The target is a Sce7726 family protein from Leptospira.

Target sequence: MKEDDLKIQLLNFLLKKTTKWVFLASEVPFLSMSRFIDLCAGTTRRTYAFEVKSDKDSLVRLNGQLKDMLQSFDYVIVVTTEKHVKNVLKNTPKKVGVYISNGIHLKVLRKPKLNEKLNSISVLSFILKSELIKAYRSLLPNLNINAFEVRKIIAKNINQKEIVKLKRIALKNKYERRTEVFLKEIGNKITGDDLEILRSDFPINLKIAE

Starting binder: GELRVRLVGPTTFELSYEGRSIPVEVLGVSPEEVARRRDAYVAMFQKYRDYFVRNVRRVAAAR

Co-folded model of the target and the binder:
């Protein structure tokens, strides 16, 4: 079973729920482009990171990937197959959700738990320096400081709940347009072509002739 | 089949597939930037070939 097949099953699973998703995006970079999130999703209240492990994937990097995602996301879930599921259940944190594919649909094997201990610097790294300055201008000594120093000042002076809310807004603003296009373009079922719209580097600022 | 991409206006590319063509305009960039990065835009259209081929076909079906 290929990675894209699992992503389609995941999207079908998420869209079948009554949950209103305010953004969906795939291949989302973080940690200075050293990591990518297979699927990132959010509501008005929570953010989700999904790691997809297909039949052909190695699990060698999985715990490092999950550790990094747990610094920034309310919920972290592994989506996988029968091949990997026993190893994943045994060797990953209990707060991490596990969804298994039967070849067609996903089932919840372990529910994710709310990750209450986030890292404020890591959360702020999803937000552009310009957006942070706009939100917290009065806290900053001047506008020439680098992005890391801006994050340090904000993390020191602003409670984590407000910072997490700002991240949700920033991600929504960044990815809502492709989510709207994706939801408009899908028909009765999601195709591989539809998945491309959600990729974080997809060229969303195009006008295609009618 | 082959997706062909050609810059035809200041910020407009023509995408052609199986004898049919559509214009695609790049928004929010200057003509000078598009000209400077033309090969990068062509590579991007080819990276997402299946999506753009679908759009070329859709316009043909509407006619």
């Amino acid at each position: 079973m290929k990675e894209d097949d699992l992503k389609i099953q995941l999207l079908n699973f998420l869209l079948k729920k009554t949950t209103k998703w305010v953004f969906l995006a795939s291949e989302v970079p973080f940690l200075s482009m050293s990591r990518f999130i297979d699927l990132c999703a959010g509501t008005t209240r929570r953010t989700y990171a999904f790691e997809v492990k297909s039949d052909k994937d190695s699990l060698v990097r999985l715990n490092g990937q999950l550790k990094d995602m747990l610094q920034s996301f309310d919920y972290v879930i592994v989506v996988t197959t029968e091949k990997h599921v026993k190893n994943v259940l045994k060797n990953t944190p209990k707060k991490v959700g596990v969804y298994i594919s039967n070849g067609i649909h996903l089932k919840v094997l372990r529910k994710p738990k709310l990750n209450e201990k986030l890292n404020s610097i890591s959360v702020l790294s999803f937000i552009l320096k310009s957006e942070l300055i706009k939100a917290y201008r009065s806290l900053l000594p001047n506008l020439n400081i680098n992005a890391f120093e801006v994050r340090k000042i904000i993390a020191k002076n602003i409670n984590q709940k407000e910072i997490v809310k700002l991240k949700r807004i920033a991600l929504k603003n960044k990815y809502e347009r492709r989510t709207e296009v994706f939801l408009k373009e899908i028909g009765n079922k999601i195709t591989g072509d539809d998945l491309e719209i959600l990729r974080s580097d997809f060229p969303i600022n195009l006008k295609i002739a009618e | 089949g082959e997706l062909r991409v050609r810059l035809v206006g200041p910020t407009t590319f023509e995408l052609s597939y199986e004898g049919r063509s559509i214009p695609v305009e790049v928004l929010g960039v200057s003509p000078e930037e598009v000209a400077r990065r033309r090969d990068a835009y062509v590579a991007m259209f080819q990276k997402y070939r299946d999506y753009f081929v679908r759009n070329v076909r859709r316009v043909a079906a509407a006619r």

Every structure and binding effect described here is a computed prediction, and nothing has been measured.

## Mutant 1: Tyr51 and Phe52

The edits are Tyr51 to Phe and Phe52 to His, in the helix of the starting binder, which serves as the parent. Tyr51 rests on target Ile197 and Phe202, and Phe52 on target Pro203 and Leu206. Predicted affinity is far lower, and the edits are dropped. No reliable pose emerges. Polar histidine may suit that hydrophobic surface poorly, but the missing tyrosine hydroxyl could also matter.

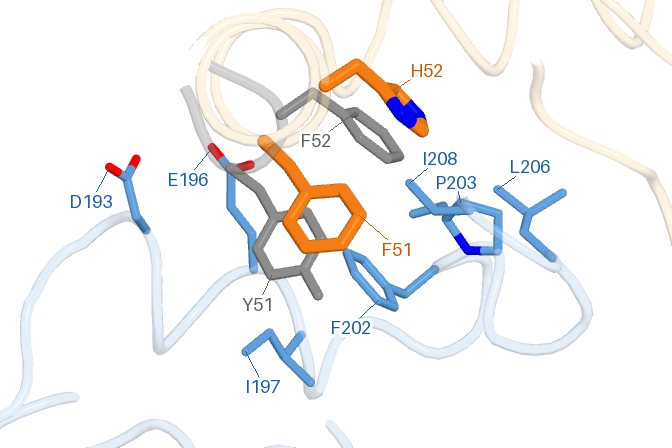
Tyr51 to Phe and Phe52 to His, with old side chains gray, new ones orange, and target residues, including Ile197, Phe202 and Leu206, blue. Each close-up shows one of several predicted models, with close polar atoms joined by dashes; a bond that most other predictions lack is treated as absent in the text.

## Mutant 2: Tyr48

Tyr48 to Ile replaces a helix residue that lies against target Glu196, Arg199, Asp201, Phe202 and Pro203, hydrogen bonding to Arg199 and Asp201. The mutant is inferior by the score and is set aside. The pose shifts, Ile48 meets target Val181 instead, and binder Lys47 loses its salt bridge to target Asp201. A short, branched side chain probably cannot span the loop as tyrosine does.

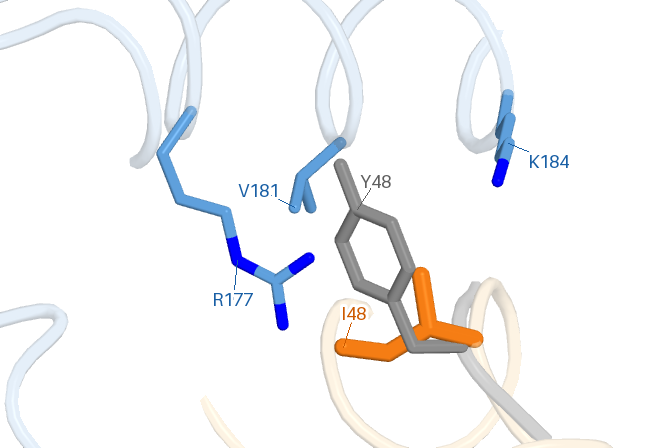
Tyr48 to Ile, with the old binder overlaid on the new pose, near target Arg177, Val181 and Lys184.

## Mutant 3: Asn55 and Ala62

Further along the helix come Asn55 to Gln and Ala62 to Arg. Asn55 touches target Ile208, while Ala62 has no steady partner. Predicted affinity is higher, and this becomes the parent. Gln55 stays on Ile208, and Arg62 reaches target Glu210, hydrogen bonding to its backbone. A long, positive side chain plausibly suits this acidic end of the target, though neither edit is tested alone.

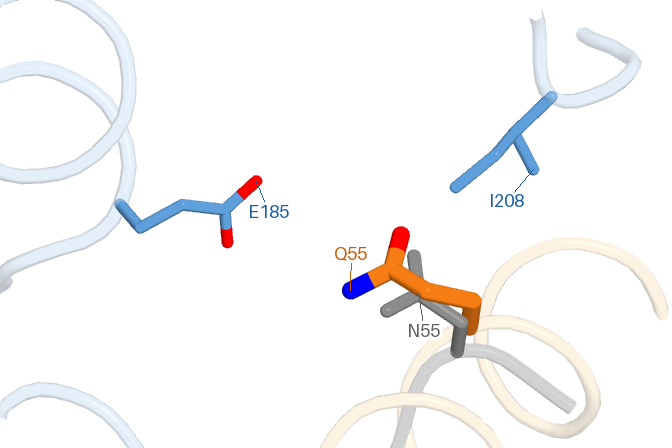
Asn55 to Gln beside target Glu185 and Ile208.

## Mutant 4: Pro23, Val24, Phe52 and Gln55

Pro23 to Trp and Val24 to Leu, in the binder's third strand, accompany Phe52 to Leu and Gln55 to Asn. On the target, Pro23 contacts Ala209, Val24 meets Leu206 and Ile208, Phe52 covers Pro203 and Leu206, and Gln55 touches Ile208. By the score the mutant is far inferior, so the parent stays.

Trp23 holds Ala209, but Leu24 keeps only Ile208, and Leu52 and Asn55 lose steady contact. Binder Arg54 also loses its salt bridges to target Glu185 and Asp194. Together, the edits seem to loosen the hydrophobic packing and unsettle the helix.

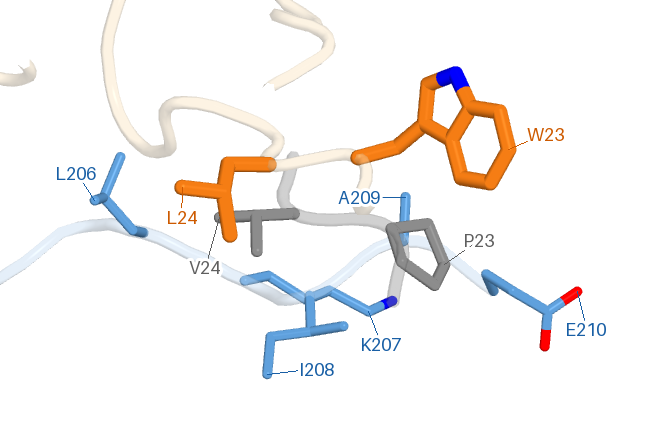
Pro23 to Trp and Val24 to Leu along target Leu206 through Glu210.

## Mutant 5: Tyr51

Tyr51 to Lys changes the ring that sits on target Ile197 and Phe202. Predicted affinity is much lower, and the edit is discarded. The binder can no longer be placed with confidence, probably because a flexible, charged side chain substitutes badly for a ring on this nonpolar patch.

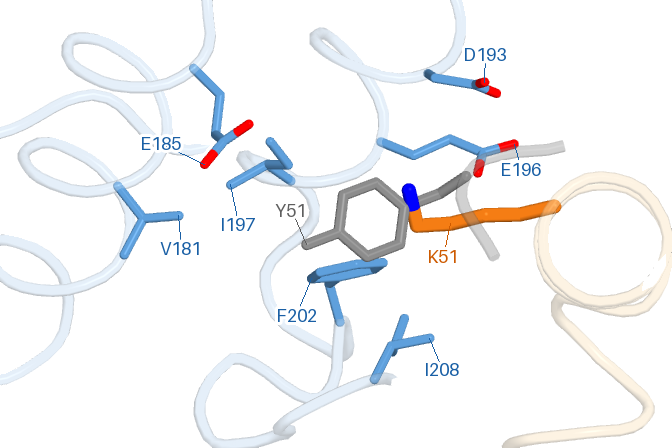
Tyr51 to Lys, with target residues including Ile197, Phe202 and Ile208.

## Mutant 6: Asp50

Asp50 to Asn alters a helix carboxylate lying near target Glu196. This mutant is superior by the score and takes over as parent. Asn50 touches target Asp193 and hydrogen bonds to it, while binder Tyr51 gains contact with target Glu185. The neutral amide likely relieves repulsion from this acidic surface and supplies a hydrogen bond donor of nearly the same shape.

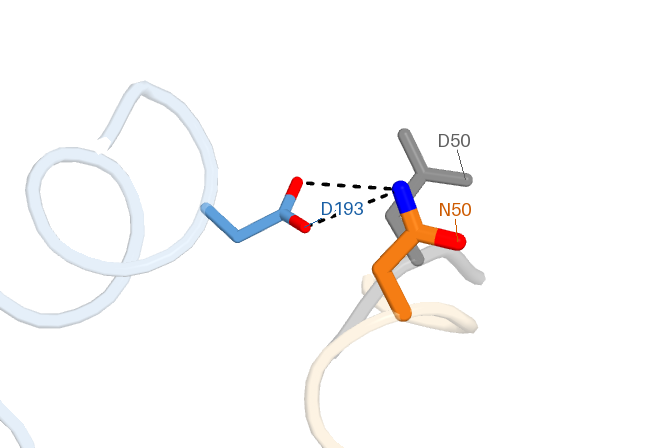
Asp50 to Asn next to target Asp193.

## Mutant 7: Glu25 and Arg54

Glu25 to Asp and Arg54 to Lys both preserve charge. In the strand, Glu25 pairs its backbone with target Lys207; in the helix, Arg54 forms salt bridges with target Glu185 and Asp194. Predicted affinity is essentially unchanged, and the parent is retained. Those interactions all survive, although binder Phe45 slips off target Leu206. Backbone pairing and charge appear to matter more here than side-chain length.

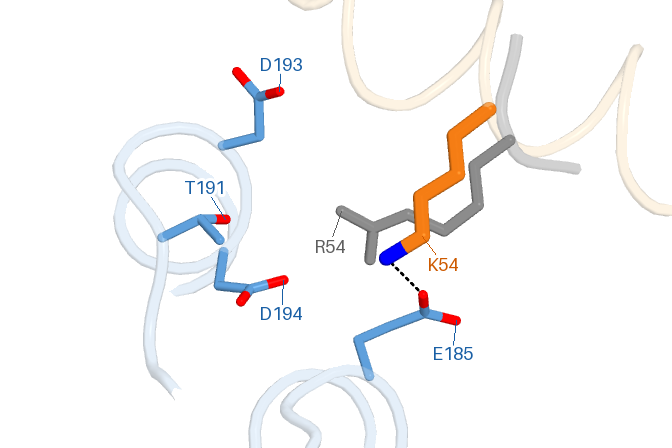
Arg54 to Lys among target Glu185, Thr191, Asp193 and Asp194.

## Mutant 8: Pro23, Glu25, Lys47 and Tyr48

This mutant combines Pro23 to Val, Glu25 to Trp, Lys47 to Asn and Tyr48 to Phe. The strand residues pair with target Ala209 and Lys207; Lys47 bridges to target Asp201, and Tyr48 hydrogen bonds to target Arg199 and Asp201. It is inferior by the score and is not kept.

The backbone pairing holds, with Trp25 now lying on Lys207 and Ala209, but Val23 lacks proline's packing. Asn47 only grazes Asp201, and Phe48 fits against the loop without hydrogen bonds. The lost polar interactions are a plausible cause, though no edit is isolated.

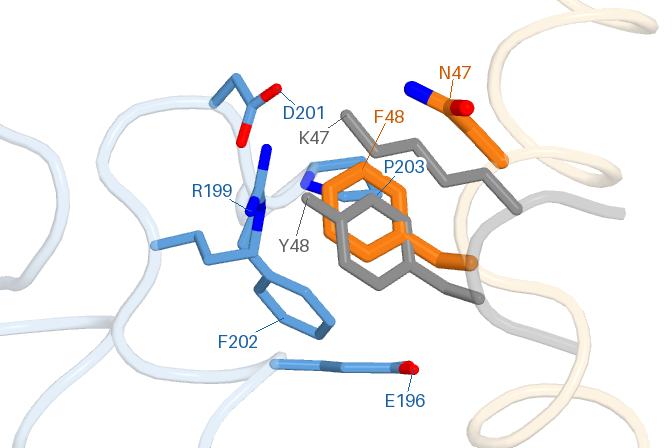
Tyr48 to Phe and Lys47 to Asn near target Arg199, Asp201 and Phe202.

## Mutant 9: Pro23, Phe45, Asn50 and Gln55

The edits are Pro23 to Arg, Phe45 to Leu, Asn50 to Lys and Gln55 to Lys, at residues touching target Ala209, Leu206, Asp193 and Ile208, respectively. Predicted affinity is lower, leaving the parent in place.

Arg23 keeps only the backbone bond, Leu45 scarcely reaches Leu206, and Lys50 trades the Asp193 hydrogen bond for contact with target Glu196. Lys55 adds a salt bridge to target Glu185, but the scattered losses apparently outweigh the gains.

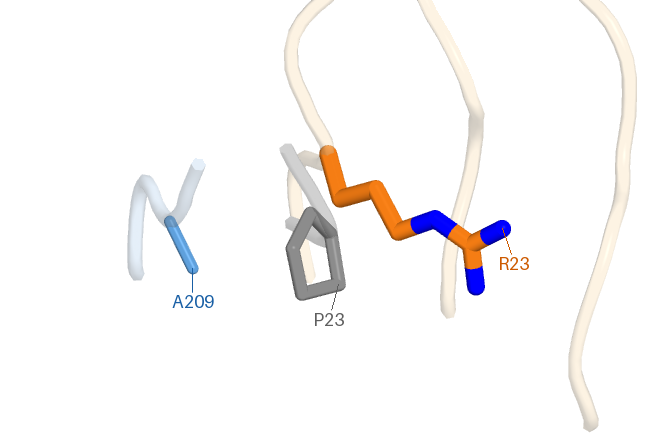
Pro23 to Arg beside target Ala209.

## Mutant 10: Arg20, Arg37, Val53 and Val56

Arg20 to Asp in the strand joins Arg37 to Gln, Val53 to Ile and Val56 to Ile in the helix. None of the old residues steadily touches the target. The result is superior by the score, and all four edits enter the parent. The new residues make no steady contact either, so contacts do not explain the gain; better packing within the binder is one possibility.

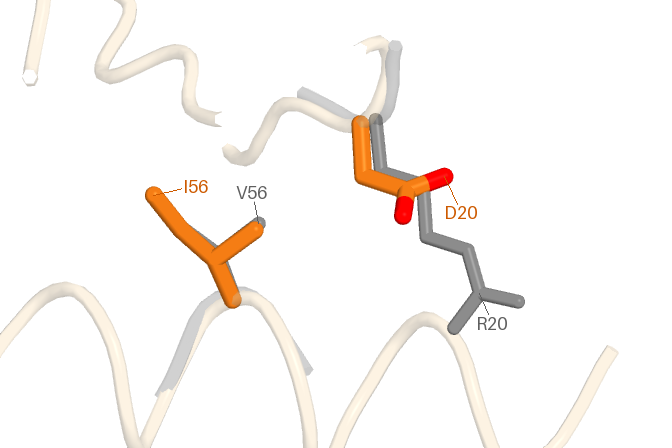
Arg20 to Asp and Val56 to Ile, with no target residue near enough to draw.

## Mutant 11: Tyr48

Tyr48 to Met puts a flexible chain where the ring meets the target between Glu196 and Pro203. Predicted affinity comes out far lower, and tyrosine stays. Met48 touches only target Glu196 and Phe202, with no hydrogen bonds, and binder Phe52 loses target Pro203. As with isoleucine, hydrophobicity alone seems insufficient.

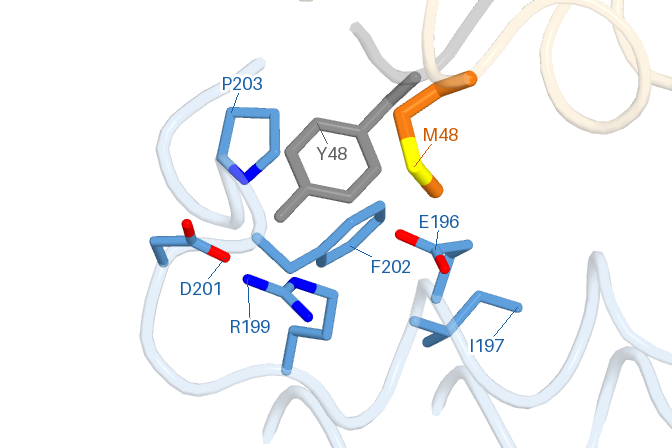
Tyr48 to Met near target Glu196, Arg199, Asp201 and Phe202.

## Mutant 12: Pro23 and Arg58

Pro23 to Lys is paired with Arg58 to Leu. Pro23 lies on target Ala209, and in this parent Arg58 forms a salt bridge from the helix to target Glu185. The pair is inferior by the score and goes no further. Lys23 retains the backbone bond without the packing, Leu58 has no steady partner, and binder Val24, Phe45 and Tyr51 also shed contacts. Either edit could be responsible.

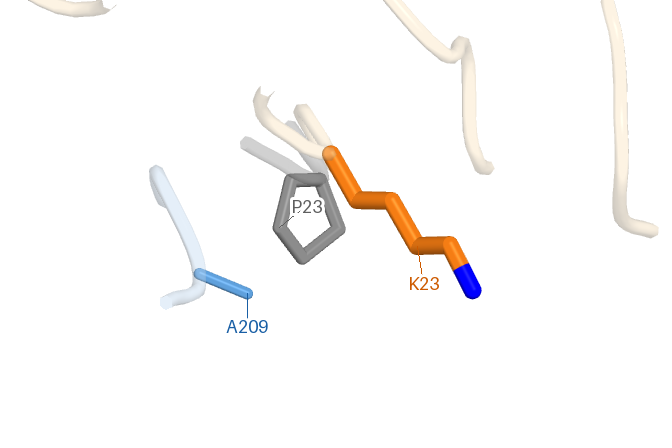
Pro23 to Lys beside target Ala209.

## Mutant 13: Phe45 and Tyr48

Phe45 to Glu and Tyr48 to Asn replace helix aromatics that sit on target Leu206 and the loop around target Asp201, respectively. Predicted affinity is far lower, and neither is adopted. Glu45 still touches Leu206, while Asn48 keeps just a hydrogen bond to target Arg199 and contact with Pro203. A carboxylate against leucine and a poorly covered loop are both likely costs.

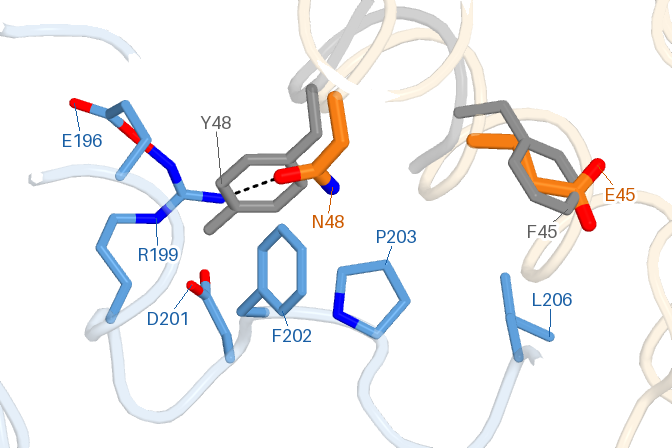
Tyr48 to Asn and Phe45 to Glu near target Arg199, Pro203 and Leu206.

## Mutant 14: Gln55 and Arg62

Here the edits are Gln55 to Asp and Arg62 to Tyr. Gln55 leans on target Ile208, and Arg62 now forms a salt bridge with target Glu210. The mutant is far inferior by the score, so the parent stands. Asp55 sits close to target Glu185, Tyr62 finds no steady contact, and binder Asn50 lets go of target Asp193. Adding negative charge while removing positive charge probably works against this acidic surface.

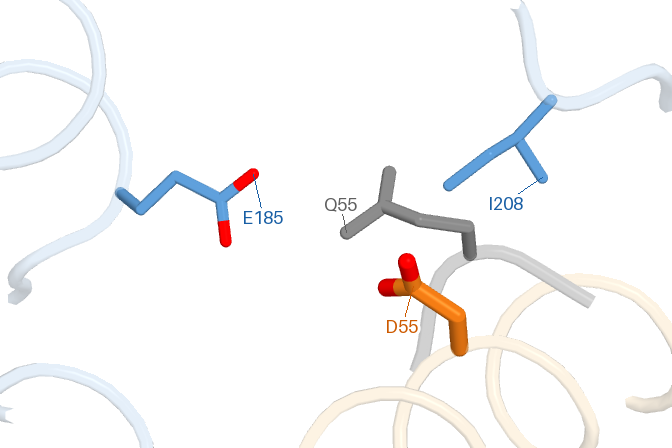
Gln55 to Asp beside target Glu185 and Ile208.

## Mutant 15: Lys47, Tyr51, Phe52 and Arg62

The helix receives Lys47 to Tyr, Tyr51 to Ser, Phe52 to Tyr and Arg62 to Gln. Lys47 and Arg62 bridge to target Asp201 and Glu210, while the two rings cover a target patch including Ile197, Phe202, Leu206 and Ile208. Predicted affinity is much lower, and the set is dropped. With no dependable pose, lost aromatic packing and salt bridges are only a likely explanation.

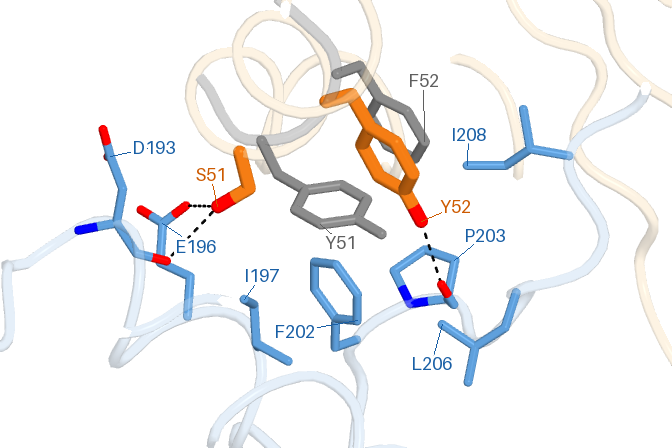
Tyr51 to Ser and Phe52 to Tyr, with target residues including Ile197, Phe202 and Leu206.

## Mutant 16: Phe45

Phe45 to Tyr adds a hydroxyl to the ring resting on target Leu206. By the score it is inferior, and phenylalanine remains. Tyr45 only brushes Leu206. Mutant 7 loses that contact at no evident cost, so the penalty may also reflect the difficulty of housing a hydroxyl in nonpolar surroundings.

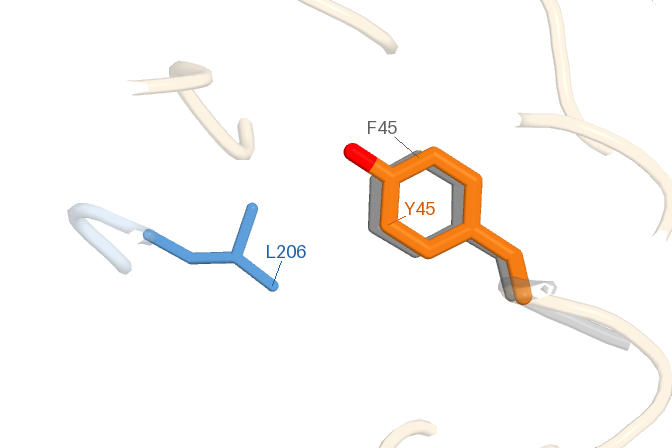
Phe45 to Tyr next to target Leu206.

## Mutant 17: Val59

Val59 to Glu changes a residue late in the helix that touches target Glu210. Predicted affinity is about the same, and the parent keeps valine. Glu59 contacts target Ala209 instead. This edge of the interface may be exposed enough to leave the charge solvated.

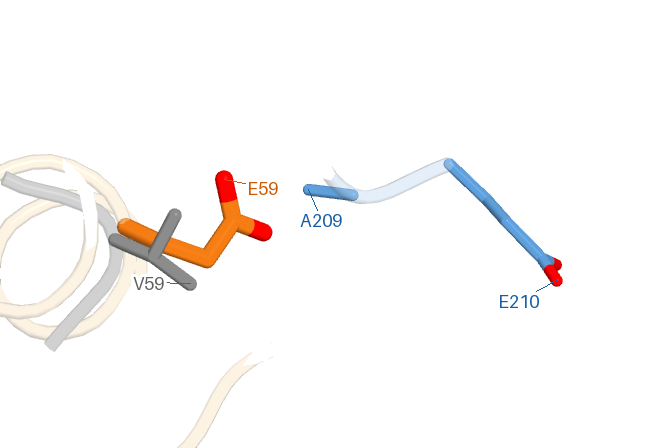
Val59 to Glu near target Ala209 and Glu210.

## Mutant 18: Val26, Leu27, Arg54 and Val59

The edits are Val26 to Ile, Leu27 to Ile, Arg54 to Tyr and Val59 to Ala. Val26 in the strand touches target Leu206, and Leu27, in the following loop, lies along target Asn205 through Lys207. Arg54 bridges to target Glu185 and Asp194, and Val59 meets target Glu210. The mutant is far inferior by the score and is not carried forward.

Ile27 preserves leucine's contacts, but Ile26 and Tyr54 make only glancing ones, and Ala59 has none that persist. Binder Asn50 also loses target Asp193. Since lysine is tolerated at position 54, losing that positive charge is a reasonable suspect, though not an isolated one.

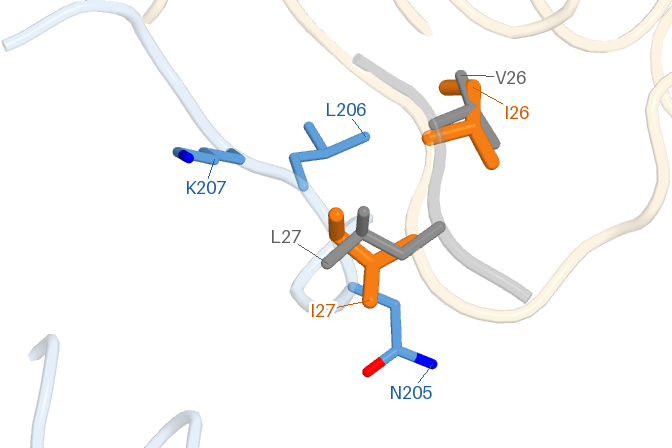
Leu27 to Ile and Val26 to Ile along target Asn205, Leu206 and Lys207.

## What the target wants

The best design is mutant 10, whose predicted affinity is far higher than the starting binder's. It carries Arg20 to Asp, Arg37 to Gln, Asp50 to Asn, Val53 to Ile, Asn55 to Gln, Val56 to Ile and Ala62 to Arg.

Final binder: GELRVRLVGPTTFELSYEGDSIPVEVLGVSPEEVARQRDAYVAMFQKYRNYFIRQIRRVAARR

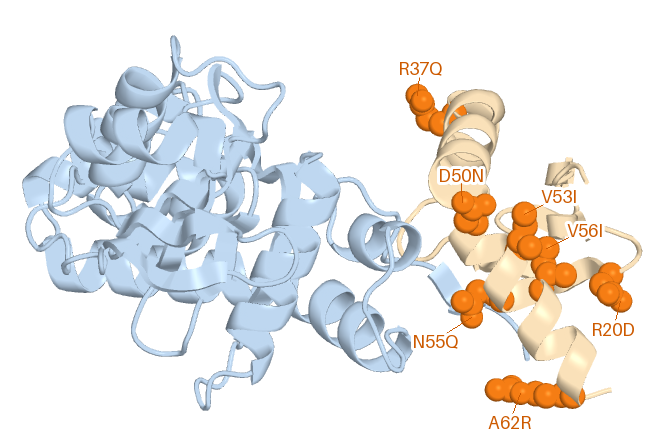
The final complex, with the target pale blue, the binder pale orange and side chains that differ from the start as orange spheres.

The predictions favor a binder whose backbone at positions 23, 25 and 27 pairs with target Ala209, Lys207 and Asn205, with Pro23, Val24, Val26 and Leu27 adding nonpolar contact. Beside this strand, they favor an aromatic helix face: Phe45, Tyr51 and Phe52 over the hydrophobic patch around target Phe202, Leu206 and Ile208, and Tyr48 offering both a ring and hydrogen bonds at target Arg199 and Asp201. Single edits give the clearest support to Tyr48 and Tyr51, followed by Phe45.

Around that core the target is largely acidic, and the predictions favor positive side chains at binder positions 47, 54, 58 and 62, with neutral amides at 50 and 55, although only Asn50 is tested alone. They disfavor nonaromatic replacements for the two tyrosines, added polarity at 45, acids at 50 or 55, and combinations that strip away the surrounding salt bridges.